# Design review: an antibody Fv against a DUF427 protein

Target, a DUF427-domain-containing protein from Dothideomycetes: MPIATALVNGHIVASTTTPETVDGNLYFPPSSLTKSYFTPTDTKTHCPYKGDASYYTITTNNTEVKDAAWYYPEPRAGFEKIKGYVAFYKGKAGVEVKNE

Starting Fv, heavy chain (HC) and light chain (LC): VH: QVQLVQSGAEVKKPGSSVKVSCKASGGDFDKYGISWVRQAPGQGLEWMGGIMLIRGEINYAQKFQGRVTITADESTSTAYMELSSLRSEDTAVYYCARPGYDERKKIYYDGGALGIWGQGTTVTVSS VL: QSALTQPASVSASPGQSITISCTGTSSDDVNPDYVSWYQQHPGKAPKLLIFDVNKRPSGVSHRFSGSKSGNTASLTISGLQAEDEADYYCSSIYSPYDHVFGTGTKVTVL

In silico complex, binder last:
């Protein structure tokens, strides 16, 4: 059974065996986060399919990755399975997502 | 106040590629989407694809999948569209455009209505 | 991919009102709240007139209004003026994430 893991600058910030996959992104349950690393931001974006996304900045030992993760607090119909689940931007420096 | 300024006209031979730039003024380049739309002479508007930097998401219209590459350089606030294997049917004006920011909701739109358009770049493909 | 059909042309005299239809195919995946309308004068980039079916951006005349009924969206231009002579396009977003433009309508002011 694979374990989905998100790492930021080498620190495990989320780990789960029950991720959801949507549009090629792994979405982590809120319970799988090490929440002390996460700070909500004021950034909001709107996806016509999934709805409004909110963002977290992730801070690990003197290093901050701004808007490194997103979630849909009230996703549109058809995306209920990822409500509150967190995805990570793999293209930002220091952000890594595995499912092994 | 946001403006999108595109690179100049291009004349290309069939089989070659073209890369059009779209420089955005104003802040928050990484937070709003940039779409590419083309218009052949005497024809309508055709969406080609778009990029949303804050999530690292790029989407292509199926018709152009495999021939179009959309990129961006955040340090210069510039988006790029490259179309390969050009044919005479690719002769068109190419626009970049972006959705608005909703001041009341404090929200950046990924897609939807395109409120700001570049001036267009004419690409002519002829032998 | 769904298509948005518009009349090829509409004409009227100054001061009259016109309505341009935009009809899509029926689809459960359609985002009907994301209808927009664009005006395009020759040689110019399109200009957004209407978004979210019936909302006007700042700076767009109240003579332009939008509506929707079923699978048909409409743009109404009241008090037609010479500068309204242009091409008009509707647009919506369909699944998968993709913008679709209507076939376009040429408005002629007589």
């Amino acid at each position: 059974m694979p374990i989905a893991t998100a790492l930021v600058n080498g620190h495990i910030v989320a780990s789960t065996t029950t991720p959801e996959t949507v549009d090629g992104n792994l979405y982590f349950p809120p319970s799988s986060l090490t929440k002390s690393y996460f700070t909500p931001t004021d950034t909001k974006t709107h996806c016509p399919y999934k709805g409004d996304a909110s963002y977290y900045t992730i801070t690990t030992n003197n290093t901050e990755v701004k808007d490194a993760a997103w979630y849909y607090p009230e996703p549109r119909a058809g995306f209920e399975k990822i409500k509150g689940y967190v995805a990570f931007y793999k293209g930002k420096a220091g952000v890594e997502v595995k499912n092994e | 106040q946001v403006q999108l300024v595109q690179s100049g006209a291009e004349v290309k031979k069939p089989g070659s590629s073209v890369k059009v730039s779209c420089k955005a003024s104003g802040g928050d380049f990484d937070k709003y989407g940039i779409s590419w739309v083309r218009q052949a002479p005497g024809q309508g508007l055709e969406w080609m694809g778009g990029i949303m930097l804050i999530r690292g998401e790029i989407n292509y219209a199926q018709k152009f999948q495999g021939r179009v590459t959309i990129t961006a350089d955040e340090s210069t606030s510039t988006a790029y569209m490259e179309l390969s294997s050009l044919r005479s049917e690719d002769t068109a004006v190419y626009y970049c455009a972006r959705p608005g920011y909703d001041e009341r909701k404090k929200i950046y739109y990924d897609g939807g209505a395109l409120g700001i358009w570049g001036q267009g770049t004419t690409v002519t493909v002829s032998s | 991919q769904s298509a948005l059909t518009q009349p090829a042309s509409v004409s009227a005299s100054p001061g009259q009102s016109i309505t341009i239809s935009c009809t899509g195919t029926s689809s459960d995946d359609v985002n009907p709240d994301y209808v927009s309308w664009y005006q395009q004068h020759p040689g110019k980039a399109p200009k957004l007139l209407i978004f979210d079916v019936n909302k006007r951006p700042s700076g767009v005349s109240h003579r332009f209004s939008g509506s929707k009924s079923g699978n048909t969206a409409s743009l109404t231009i009241s008090g037609l003026q010479a500068e309204d002579e242009a091409d008009y396009y509707c647009s919506s977003i369909y699944s998968p994430y993709d913008h679709v433009f209507g076939t376009g309508t040429k408005v002629t002011v007589l």

The site centred on the target loop from Thr43 to Lys50, with nearby residues including Asp52 and Asp67 in loops and Tyr55 and Trp70 in strands. In the starting design, CDR-H3 paired its backbone with that of target Lys44 and His46. CDR-H2 lay against target Thr45, Tyr55 and Trp70, while the LC met target His46, Pro48 and Tyr49.

All structures and outcomes were computed rather than measured. Residues are numbered sequentially along each chain, not by an antibody scheme. Each trial was built on and compared with the baseline, the best design up to that point.

## 1. HC G56M and LC Y34F

HC Gly56 in CDR-H2 grazed target Tyr89, while LC Tyr34 in CDR-L1 hydrogen-bonded to target His46 and rested against Pro48. Together, G56M and Y34F were expected to weaken binding greatly, and neither was kept.

The variant could not be placed reliably on the target. Losing the tyrosine hydroxyl may have cost a hydrogen bond, or methionine may have crowded a spot suited to glycine, but the two effects could not be separated.

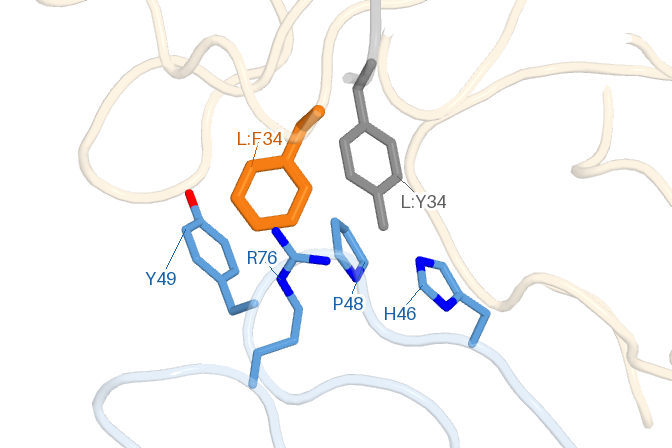
LC Y34F with target His46, Pro48, Tyr49 and Arg76, showing the old side chain in gray, the new one in orange and target residues in blue. Each close-up shows one of several predicted models, with close polar atoms joined by dashes; some don't hold up in repeat predictions, and the text doesn't count them.

## 2. LC I93P

LC Ile93 in CDR-L3 lay against target Pro48 and Tyr49. With I93P, the modelled binder appeared to hold the target less tightly, so isoleucine stayed.

Position 93 now made a backbone hydrogen bond to target Tyr49 but no longer packed against either ring. That bond probably could not repay the lost nonpolar contact, and proline may also have constrained the loop unfavorably.

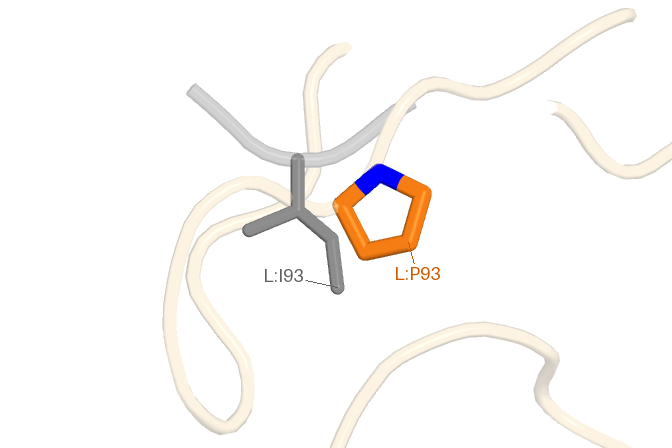
LC I93P, with the old binder laid onto the new pose and no target residue near enough to draw.

## 3. HC D110G

HC Asp110 in CDR-H3 shared a main-chain hydrogen bond with target His46 and touched Cys47. With D110G, predicted binding went down, and the baseline stood.

No dependable pose emerged. Glycine can make the same main-chain bond in principle, so the likely costs were lost side-chain packing and a more flexible loop.

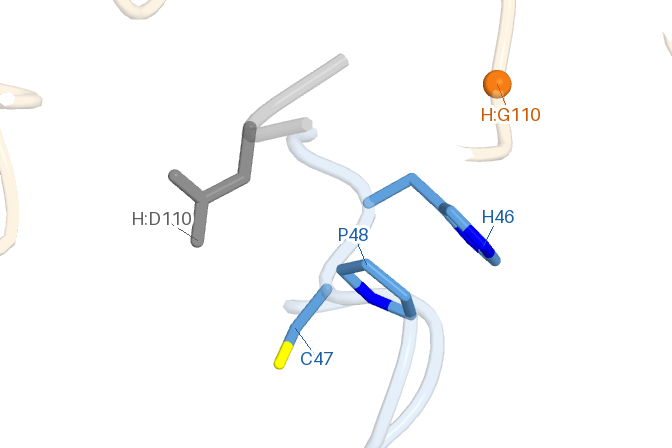
HC D110G laid onto the earlier design's pose, with target His46, Cys47 and Pro48.

## 4. HC R55Y

HC Arg55 in CDR-H2 hydrogen-bonded to target Thr45 and Tyr55 and leaned on target Tyr55 and Trp70. By the prediction, R55Y probably left the binder holding the target far less tightly, and it was dropped.

The complex was too uncertain for new contacts to be read. Arginine combines a long, flexible stem with several hydrogen-bond donors, which a rigid ring with one hydroxyl presumably could not reproduce.

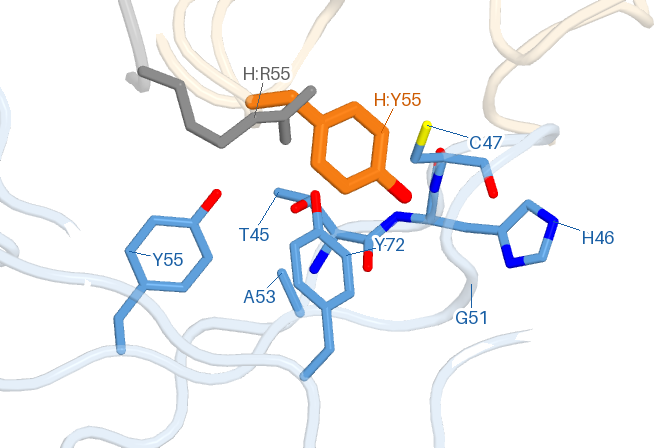
HC R55Y laid onto the earlier design's pose, with target residues including Thr45, His46, Tyr55 and Tyr72.

## 5. HC Y109F

HC Tyr109 in CDR-H3 sat against target His46. After Y109F, the modelled binder likely bound about as before, and the baseline kept tyrosine.

Phenylalanine made the same contact, suggesting that the ring did the work and the hydroxyl added little.

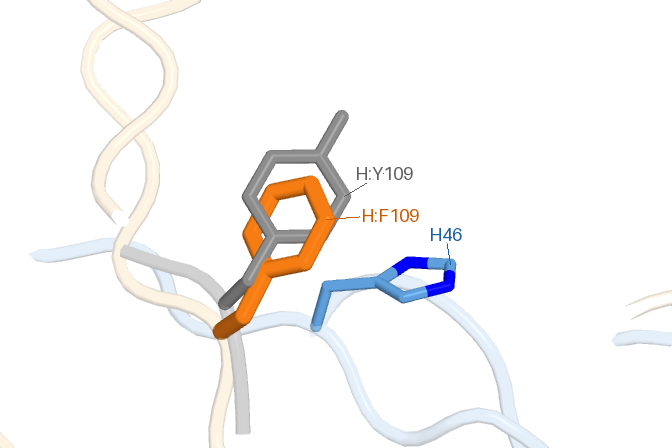
HC Y109F beside target His46.

## 6. HC G111Y

HC Gly111 in CDR-H3 only brushed target His46 and Pro48. Due to G111Y, the predicted interaction was reinforced, and this variant became the baseline.

The tyrosine settled against target Pro48, and neighboring HC Asp110 gained packing with target His46. Aromatic rings pair well with proline, so the mutation plausibly covered surface that glycine had left open.

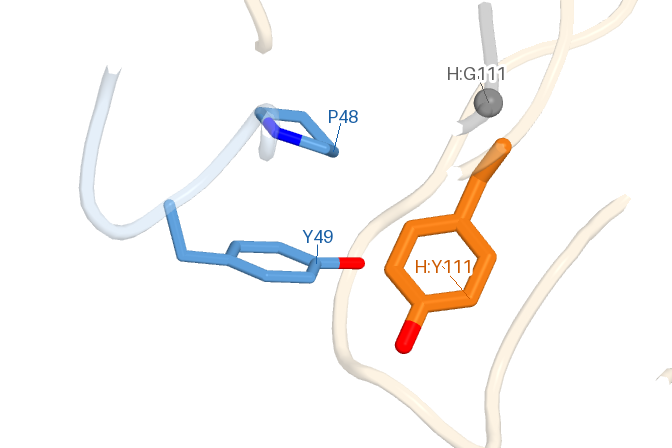
HC G111Y with target Pro48 and Tyr49.

## 7. HC D110L and LC Y94T

HC Asp110 touched target His46 and Cys47 and retained its main-chain bond to His46. LC Tyr94 in CDR-L3 made a backbone hydrogen bond to target Tyr49. D110L with Y94T was expected to improve binding greatly, and both mutations were carried forward.

HC Leu110 preserved the aspartate's contacts and also reached target Thr45, whereas LC Thr94 hardly met target Tyr49. Elsewhere, HC Arg55 traded its hydrogen bond with target Thr45 for one with Tyr72 and stopped packing against target Tyr55. HC Gly56 gained a backbone hydrogen bond to target Tyr89.

Leucine may have filled the space without the cost of stripping water from a charged group. The paired trial, however, could not assign the gain to either mutation.

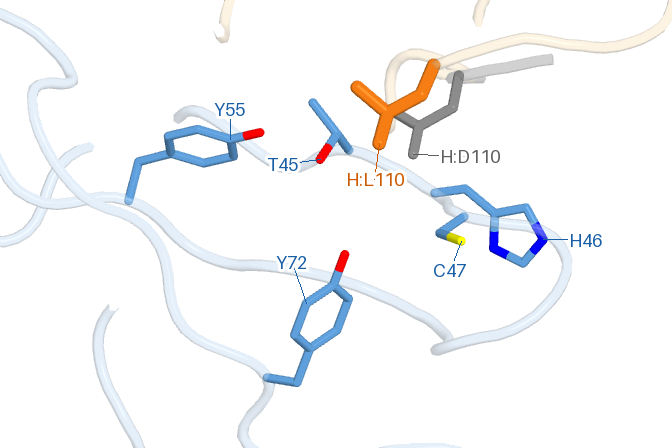
HC D110L with target Thr45, His46, Cys47, Tyr55 and Tyr72.

## 8. LC S95D

In this baseline, LC Ser95 in CDR-L3 made a backbone hydrogen bond to target Tyr49. With S95D, the modelled binder appeared to bind about as tightly, and serine was retained.

Aspartate kept the bond. A contact made through the backbone probably depended little on which small polar side chain was present.

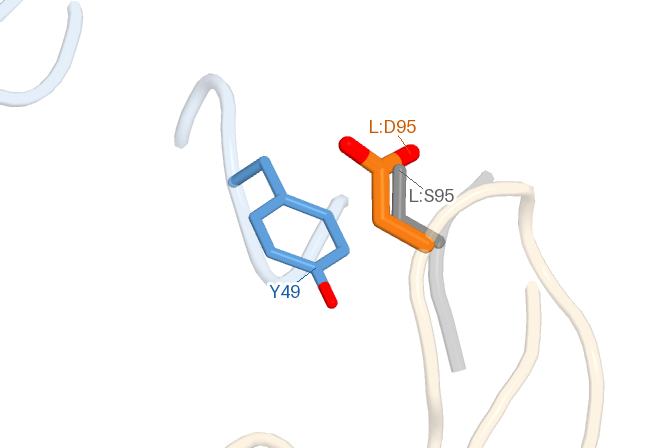
LC S95D beside target Tyr49.

## 9. HC G100L

HC Gly100, near the base of CDR-H3, had no consistent contact with the target. With G100L, computed binding went up, and the mutation joined the baseline.

Leucine had no consistent contact either, although HC Lys31 gained a hydrogen bond to target Thr43. Direct contacts did not explain the gain; replacing a flexible glycine may have steadied the loop.

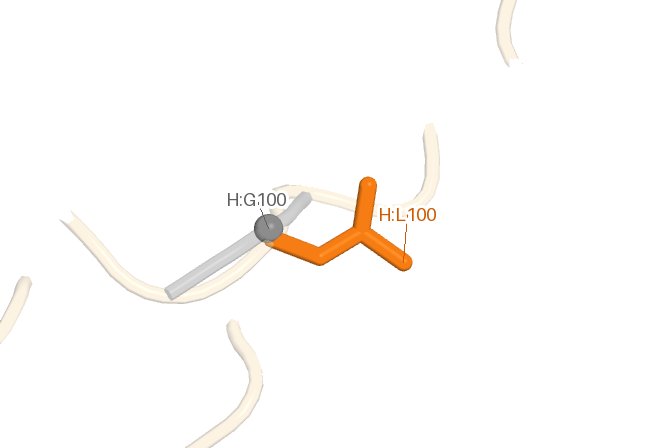
HC G100L, with no target residue near enough to draw.

## 10. HC Y109R and LC N31F

HC Tyr109 rested on target His46, and LC Asn31 in CDR-L1 skimmed target Tyr49. Y109R and N31F probably left the modelled binder binding less tightly, so both were set aside.

LC Phe31 packed against target Tyr49, and LC Thr94 gained a backbone hydrogen bond to it. However, HC Arg109 scarcely reached target His46, HC Leu110 lost its packing with target Cys47, and HC Lys31 lost its bond to target Thr43. The HC losses may have outweighed the LC gains, though neither mutation was tested alone.

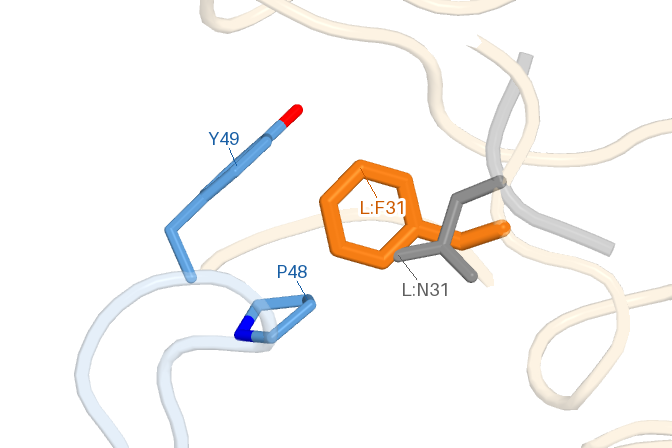
LC N31F with target Pro48 and Tyr49.

## 11. HC K31D

HC Lys31 in CDR-H1 hydrogen-bonded to target Thr43. After K31D, the binder was predicted to bind more loosely, and lysine stayed.

Aspartate lost that bond and sat close to target Asp67. Repulsion between the two acids probably added to the cost.

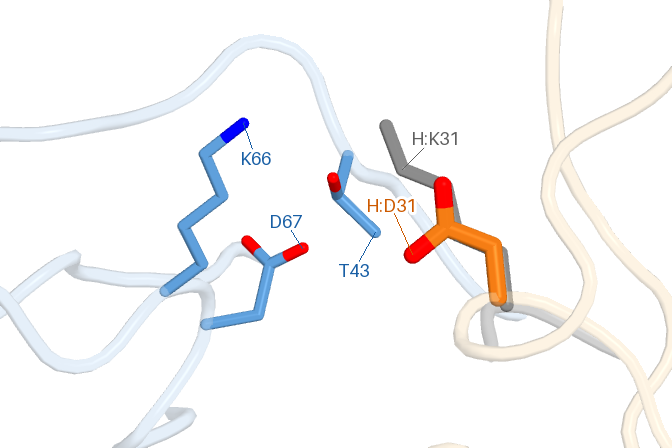
HC K31D with target Thr43, Lys66 and Asp67.

## 12. HC L110F and LC Y97R

HC Leu110 fitted against target Thr45, His46 and Cys47, while LC Tyr97 in CDR-L3 hydrogen-bonded to target Asp23. Due to L110F and Y97R, the computed interaction was undermined, and the baseline was unchanged.

HC Phe110 kept the main-chain bond to target His46 but lost packing there, and HC Ile54 came away from target Thr45. LC Arg97 lay against target Asp23 and formed a salt bridge with it, but also approached the positive target Lys50. LC Thr94 gained a backbone hydrogen bond to target Tyr49. Poorer fit, charge repulsion or both could have been responsible.

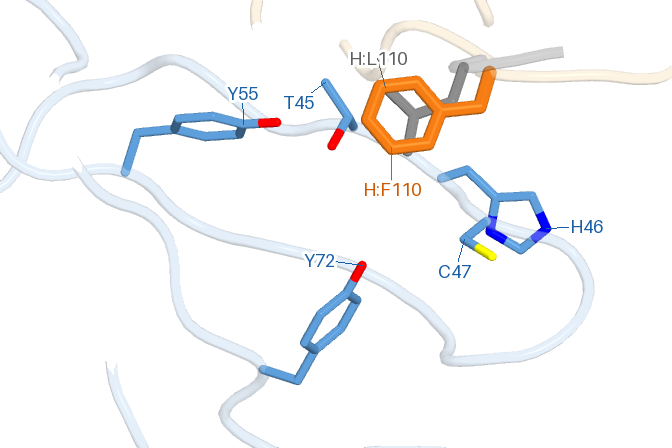
HC L110F in the paired variant, with target Thr45, His46, Cys47, Tyr55 and Tyr72.

## 13. HC L110F

L110F was next made alone, replacing the leucine that contacted target Thr45, His46 and Cys47. It was expected to weaken binding and was not adopted.

Phenylalanine retained the main-chain bond but packed only against target Cys47. HC Ile54 lost its packing with target Thr45, as did HC Tyr111 with target Tyr49. The ring was probably too bulky or flat for this space. It could have accounted for the previous result, leaving the effect of LC Y97R unresolved.

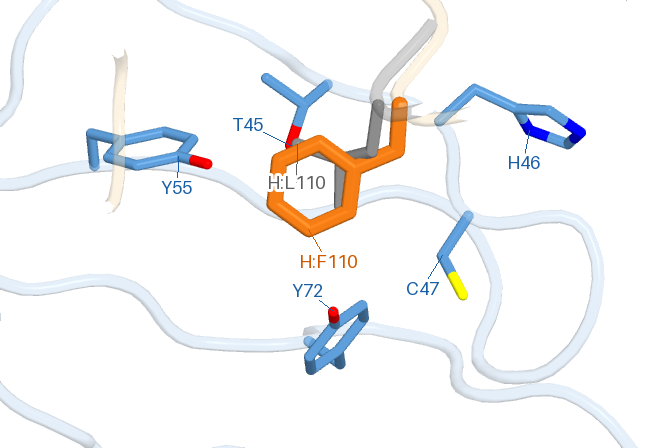
HC L110F alone, with target Thr45, His46, Cys47, Tyr55 and Tyr72.

## 14. HC L110N

L110N put a polar residue of similar size where HC Leu110 met target Thr45, His46 and Cys47. With it, the modelled binder appeared to bind less tightly, and leucine remained.

Asparagine hydrogen-bonded to target Thr45 and kept both contacts with His46, but gave up packing against Thr45 and Cys47. HC Ile54 again lost target Thr45. Nonpolar fit seemed to be worth more here than an added hydrogen bond.

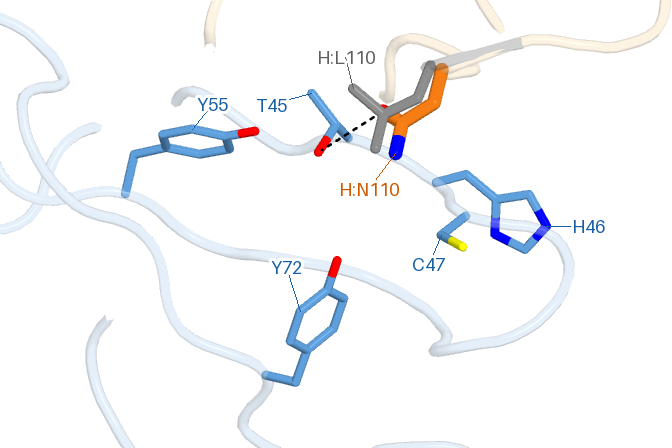
HC L110N with target Thr45, His46, Cys47, Tyr55 and Tyr72.

## 15. HC K105G and LC Y34K

HC Lys105 in CDR-H3 formed a salt bridge with target Asp52. LC Tyr34 hydrogen-bonded to target His46 and lay against both His46 and Pro48. With K105G and Y34K, predicted binding went down, and neither was kept.

HC Gly105 had no lasting target contact, while LC Lys34 reproduced the tyrosine's contacts. The lost salt bridge was the simplest explanation, although lysine may also have been a poorer substitute for a ring than its contacts implied.

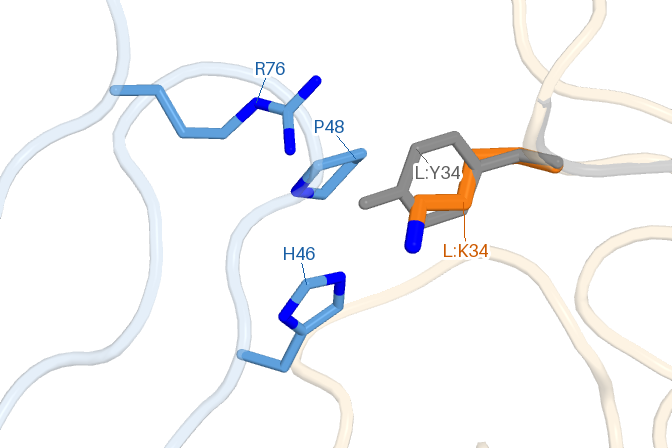
LC Y34K with target His46, Pro48 and Arg76.

## The resulting design

The best design came from trial 9 and carried HC G100L, D110L and G111Y with LC Y94T. It was predicted to bind far better than the starting Fv, and its interface was modelled with confidence.

Final sequence: VH: QVQLVQSGAEVKKPGSSVKVSCKASGGDFDKYGISWVRQAPGQGLEWMGGIMLIRGEINYAQKFQGRVTITADESTSTAYMELSSLRSEDTAVYYCARPLYDERKKIYYLYGALGIWGQGTTVTVSS VL: QSALTQPASVSASPGQSITISCTGTSSDDVNPDYVSWYQQHPGKAPKLLIFDVNKRPSGVSHRFSGSKSGNTASLTISGLQAEDEADYYCSSITSPYDHVFGTGTKVTVL

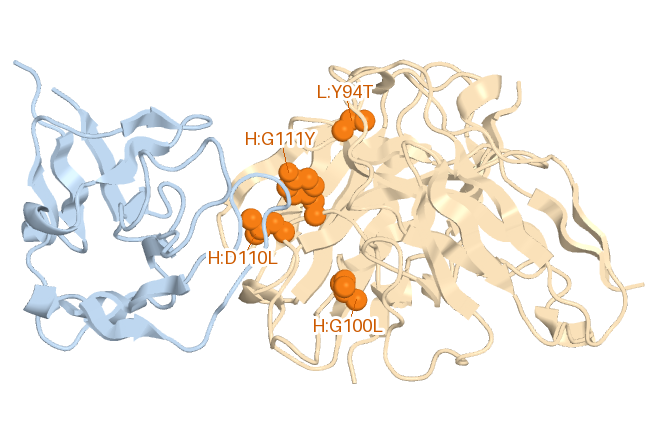
The whole final complex, with the target in pale blue, the binder in pale orange and side chains that differ from the start as orange spheres.

## What the predictions favored

The predictions favored a CDR-H3 that followed the target loop, with HC Tyr108 and Leu110 supplying main-chain bonds and HC Ile107 packing alongside. HC 110 did best with a medium-sized aliphatic side chain against target Thr45, His46 and Cys47. HC 109 accepted tyrosine or phenylalanine against target His46, and HC 111 benefited from tyrosine over target Pro48. Leucine at HC 100 helped without a steady contact of its own.

Around that core, the predictions favored arginine at HC 55 among the target's aromatic residues, lysine at HC 31 near target Thr43, and isoleucine at LC 93 against target Pro48 and Tyr49. HC Gly56 and Lys105 and LC Tyr34 and Tyr97 also seemed worth preserving, though that evidence came only from paired mutations.

The changes to avoid were glycine, asparagine or phenylalanine at HC 110, tyrosine at HC 55, proline at LC 93, and an acid at HC 31 facing target Asp67. Across these trials, a new hydrogen bond or salt bridge did not improve predicted binding when close packing along the target loop was lost with it.